Engineer: What surface does this nanobody cover on its target, a bacterial glycolate utilization protein?

Analyst: Mainly a stretch of helix and the loop that follows it. Every structure and binding verdict here is computed, with nothing measured.

Engineer: I number both chains sequentially, without an antibody numbering scheme.

The target is: MTIKLDMAQAMIEKARAHAVTIGLAINIAVVDGGGHLVAFARMDGSILGSIEIALAKAKTSVLFNGPSENLWEFCKPGGAAPATEYTNGGLIPYAGGLPMHDDSGTLIGAIGVSGGMPVQDGEVARIALGKETR

The starting nanobody is: QVQLQESGGGLVQPGGSLRLSCAASGSTSSIRAMGWYRQAPGKQRELVAAILTYGSTAYADSVKGRFTISRDNAKNTVYLQMNSLKPEDTAVYYCTALVSIGYIRYWGQGTQVTVSS

What does Ala33Asn do in the binder's CDR1?

Analyst: It comes out ahead in the prediction and becomes the incumbent. Alanine only grazes the target's Val20 and Gly23. Asparagine hydrogen-bonds to the backbone of Val20 and Thr21 and rests against Gly23, as the binder's Arg32 now does too. A short amide probably suits the backbone exposed where the helix ends.

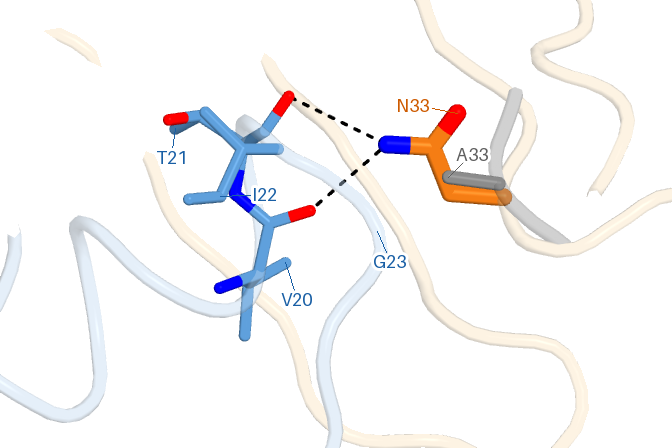
Ala33Asn beside Val20, Thr21 and Gly23, with the old side chain gray, the new one orange and target residues blue. Throughout, dashed lines are the polar contacts of just the one model drawn; only those that persist from model to model count as bonds in the text.

Engineer: And Leu98Val, in CDR3?

Analyst: Computed binding goes up, so it is carried forward. Leucine packs against the target's Ile22, which valine only brushes, but the binder's Tyr103 adds Leu24 to its contact with Gln120. The shorter side chain may let the loop settle closer.

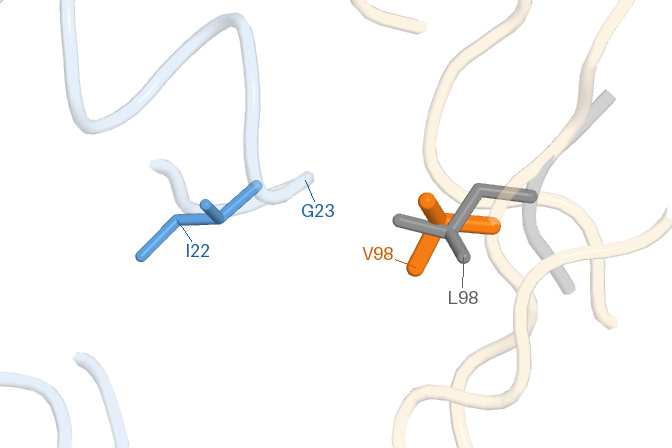
Leu98Val near the target's Ile22 and Gly23.

Engineer: What about Tyr103Glu in the same loop?

Analyst: That is a predicted loss. Tyrosine lies against the target's Leu24 and Gln120, whereas glutamate finds no lasting contact. A broad ring seems to suit this partly nonpolar patch better than a carboxylate.

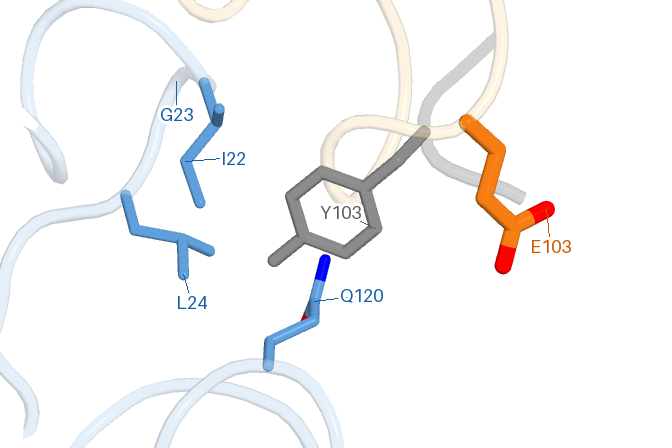
Tyr103Glu with the target's Leu24 and Gln120.

Engineer: How does Arg32His/Thr57Ser fare, across CDR1 and CDR2?

Analyst: It falls far behind in the prediction. Arginine packs against the target's Gly23 and hydrogen-bonds to its backbone, while histidine hardly reaches it. Serine keeps threonine's backbone hydrogen bond to the target's Arg16. The visible change is at 32, but neither mutation can be blamed alone.

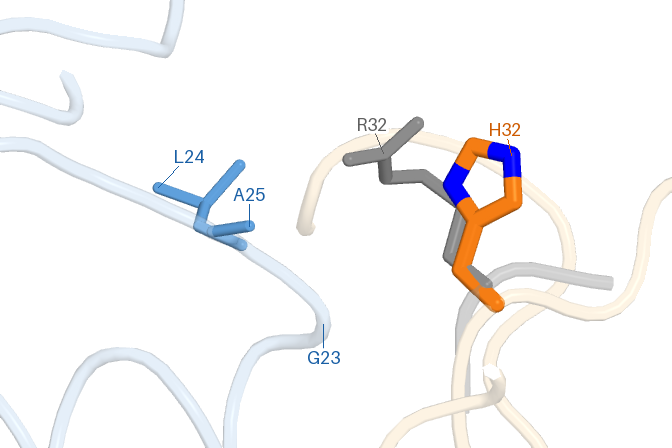
Arg32His near the target's Gly23, Leu24 and Ala25.

Engineer: What happens with Leu52Phe in CDR2?

Analyst: Computed binding drops sharply. Leucine nestles against the target's Val20, Gly23 and Ala25, and with phenylalanine no reliable pose emerges. The ring is probably too bulky for that space.

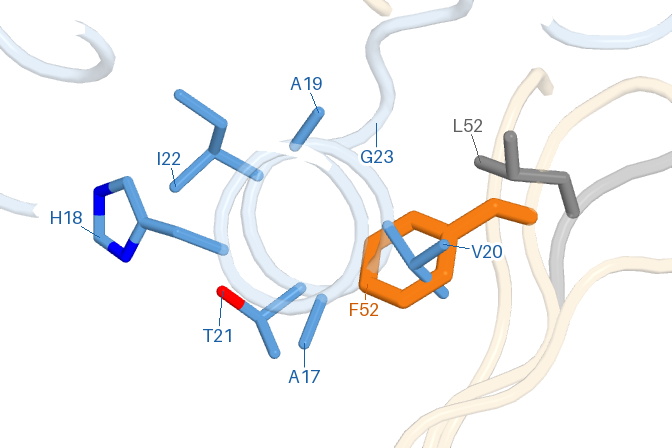
Leu52Phe laid onto the earlier design's pose, near the target's Val20 and Gly23.

Engineer: And Tyr54Gly/Ser56Asp, both in CDR2?

Analyst: The pair is predicted to be neutral, so the incumbent stays. Glycine gives up tyrosine's packing against the target's Asp44 and Gly45. Where serine only skims Arg16, Val20 and Met43, aspartate forms a salt bridge with Arg16 and leans on Val20.

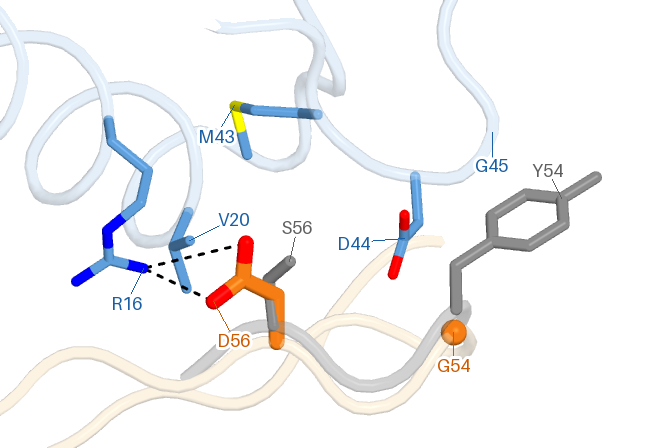
Tyr54Gly/Ser56Asp with the target's Arg16, Val20, Asp44 and Gly45.

Engineer: What does Tyr54Gly do alone?

Analyst: Computed binding again holds level. The contacts with the target's Asp44 and Gly45 vanish, so the ring appears dispensable. Comparing this design with the previous one also suggests that the Asp56 salt bridge adds little.

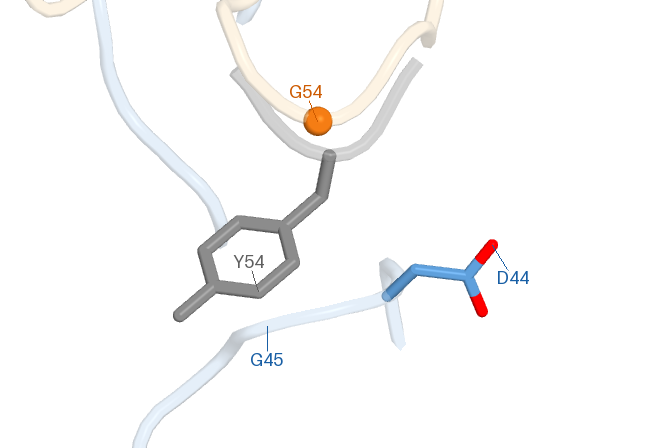
Tyr54Gly beside the target's Asp44 and Gly45.

Engineer: How about Leu52Pro?

Analyst: It is expected to be a much weaker binder. Leucine's fit against the target's Val20, Gly23 and Ala25 gives way to an uncertain pose. Proline is shorter and constrains the backbone, so it may both empty the space and distort CDR2.

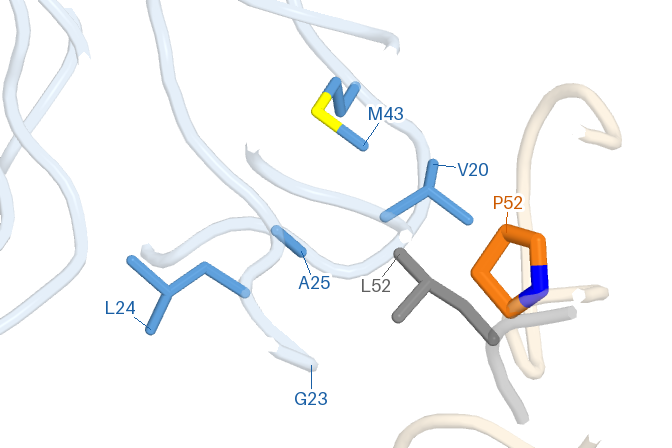
Leu52Pro near the target's Val20, Gly23 and Ala25.

Engineer: What comes of Tyr54Ser/Ile101Pro, in CDR2 and CDR3?

Analyst: A predicted gain, making this the incumbent. Serine keeps the contact with the target's Asp44 but loses Gly45, and neither isoleucine nor proline at 101 touches the target consistently. Elsewhere, the binder's Ala50 now packs against Val20, and its Val98 against Ile22. The binder may seat more snugly, though neither mutation can take the credit alone.

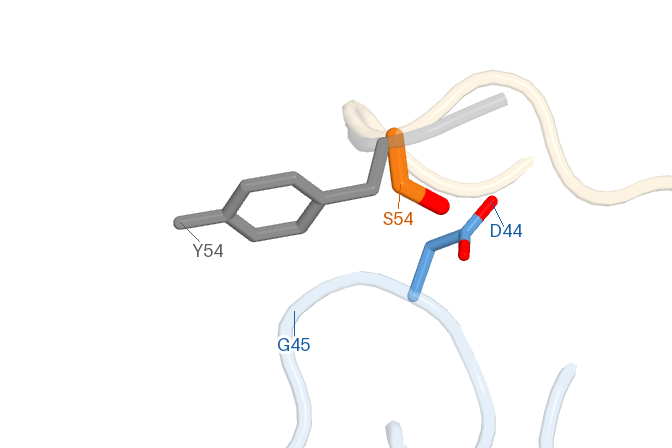
Tyr54Ser beside the target's Asp44 and Gly45.

Engineer: And Asn33Phe in CDR1?

Analyst: The predicted loss is large. Asparagine hydrogen-bonds to the backbone of the target's Val20 and Thr21, while the phenylalanine design has no dependable pose. The ring cannot supply those bonds and probably crowds the end of the helix.

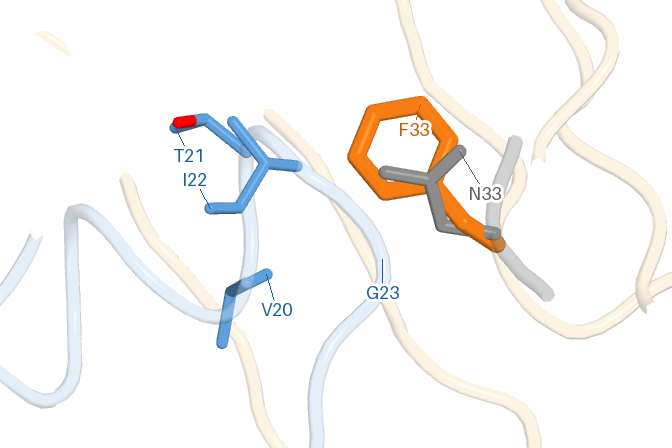
Asn33Phe near the target's Val20, Thr21 and Gly23.

Engineer: What does Leu52Val give?

Analyst: It comes out behind in the prediction. Leucine spans the target's Val20 and Gly23, but valine reaches only Val20. The binder's Ser56 gains a hydrogen bond to Arg16, apparently too little to make up for the shorter reach.

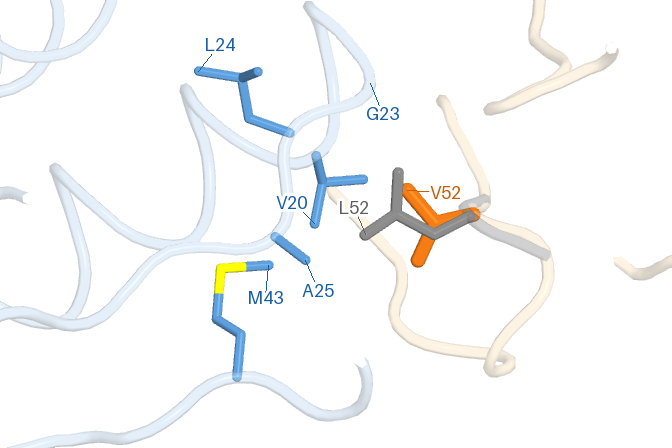
Leu52Val with the target's Val20 and Gly23.

Engineer: What about Ser54Leu?

Analyst: Computed binding is essentially unchanged, and serine stays. Both side chains rest against the target's Asp44, and extra nonpolar bulk seems to earn nothing beside an acidic residue.

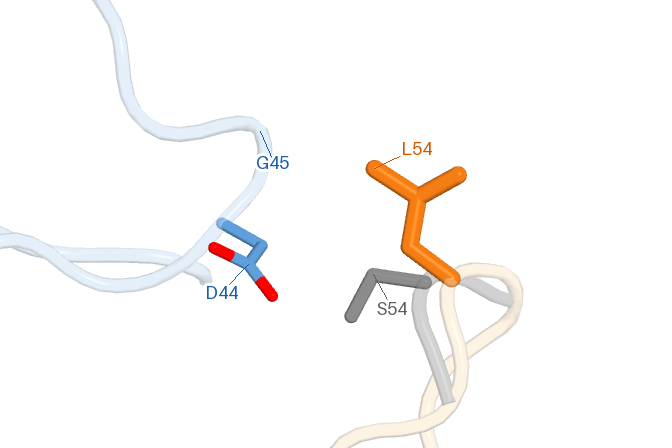
Ser54Leu beside the target's Asp44 and Gly45.

Engineer: How does Arg32Leu compare?

Analyst: It is predicted to be neutral and is not kept. Leucine loses arginine's hydrogen bond to the target's Gly23 backbone but still packs there. That suggests the packing matters more than the bond or the charge.

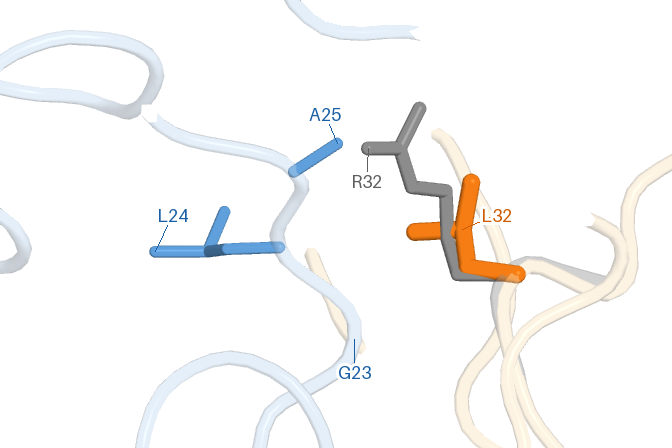
Arg32Leu near the target's Gly23 and Leu24.

Engineer: And Arg32Gln/Thr57Glu?

Analyst: The prediction shows a tie, leaving the incumbent in place. Glutamine, too, keeps the packing against the target's Gly23 without the hydrogen bond. Glutamate preserves threonine's backbone hydrogen bond to the target's Arg16, but forms no salt bridge despite its opposite charge.

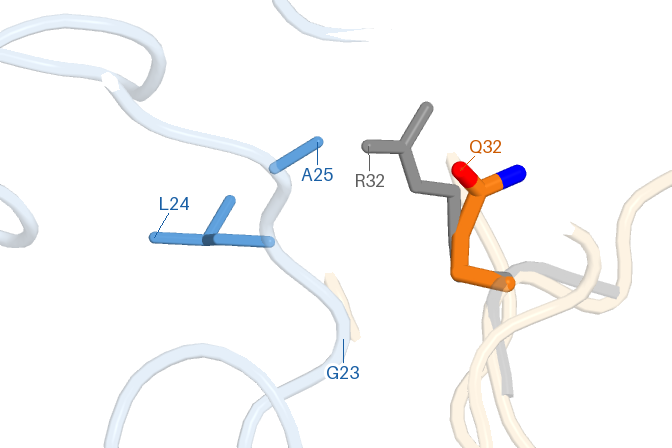
Arg32Gln near the target's Gly23 and Leu24.

Engineer: What happens with Ser54Asp/Val98Ser?

Analyst: Computed binding goes down steeply. Aspartate replaces serine's neutral contact with a negative charge close to the target's Asp44. Serine at 98 loses valine's hold on Ile22, and the binder's Ala50 comes away from Val20. Repulsion and lost nonpolar packing are both plausible causes, and this design cannot separate them.

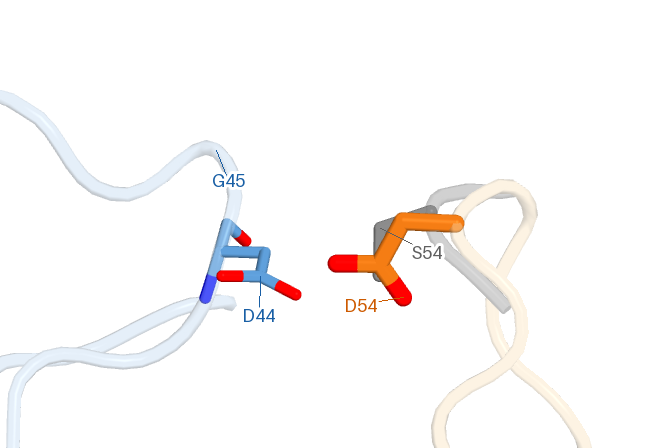
Ser54Asp beside the target's Asp44 and Gly45.

Engineer: How about Ala50Val/Ala58Pro, in CDR2?

Analyst: The pair is predicted to be strongly deleterious. Ala50 sits against the target's Val20 and Thr21, and Ala58 against Ala17 and Val20, but the new design yields no trustworthy pose. Valine may crowd the helix, proline may bend the binder's backbone, or both.

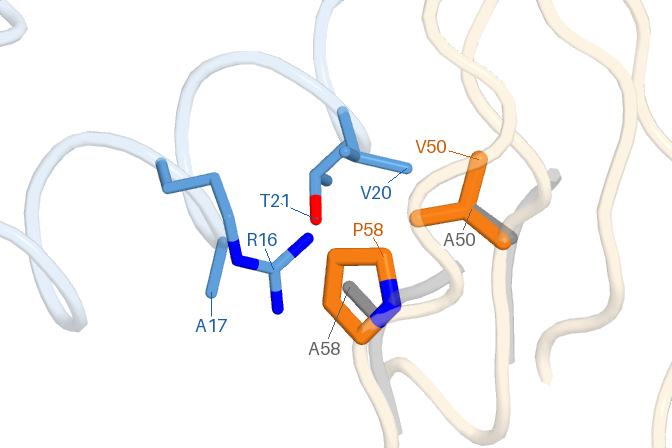
Ala50Val/Ala58Pro laid onto the earlier design's pose, near the target's Ala17, Val20 and Thr21.

Engineer: And Leu52Tyr?

Analyst: It lands far behind in the prediction. Leucine fits against the target's Val20 and Gly23, while tyrosine, like phenylalanine, leaves the pose unresolved. The space seems too tight for an aromatic ring.

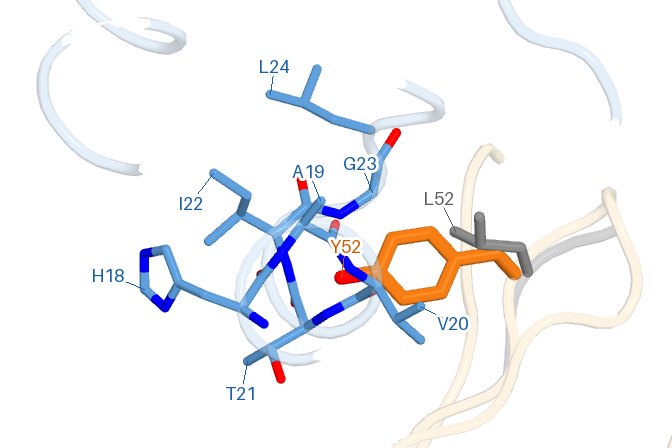
Leu52Tyr laid onto the earlier design's pose, near the target's Val20 and Gly23.

Engineer: Which design is best overall?

Analyst: The one carrying Ala33Asn/Tyr54Ser/Leu98Val/Ile101Pro. Its interface is modelled with confidence, and it is expected to be a much stronger binder than the starting nanobody.

Its sequence is: QVQLQESGGGLVQPGGSLRLSCAASGSTSSIRNMGWYRQAPGKQRELVAAILTSGSTAYADSVKGRFTISRDNAKNTVYLQMNSLKPEDTAVYYCTAVVSPGYIRYWGQGTQVTVSS

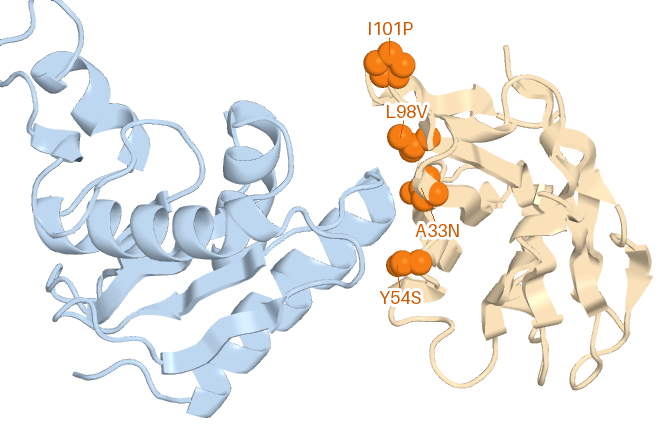
The whole final complex, with the target pale blue, the binder pale orange and side chains that differ from the start as orange spheres.

Engineer: So what does this target want from a binder?

Analyst: The predictions favor a close fit around the target's Val20 to Gly23. On the binder, that means asparagine at 33 to hydrogen-bond with the backbone, leucine at 52 to span Val20 and Gly23, valine at 98 beside Ile22, and tyrosine at 103 against Leu24 and Gln120. Alanines at 50 and 58 lie close to the helix, while the binder's Leu47 and Arg105 contact Thr21, though those two are never varied.

Position 32 accepts arginine, leucine or glutamine, all of which pack against Gly23, and position 54 tolerates uncharged residues of various sizes. The predictions argue against phenylalanine at 33, aromatic rings, proline or valine at 52, and glutamate at 103. They also disfavor Arg32His/Thr57Ser, Ser54Asp/Val98Ser and Ala50Val/Ala58Pro, although only as pairs.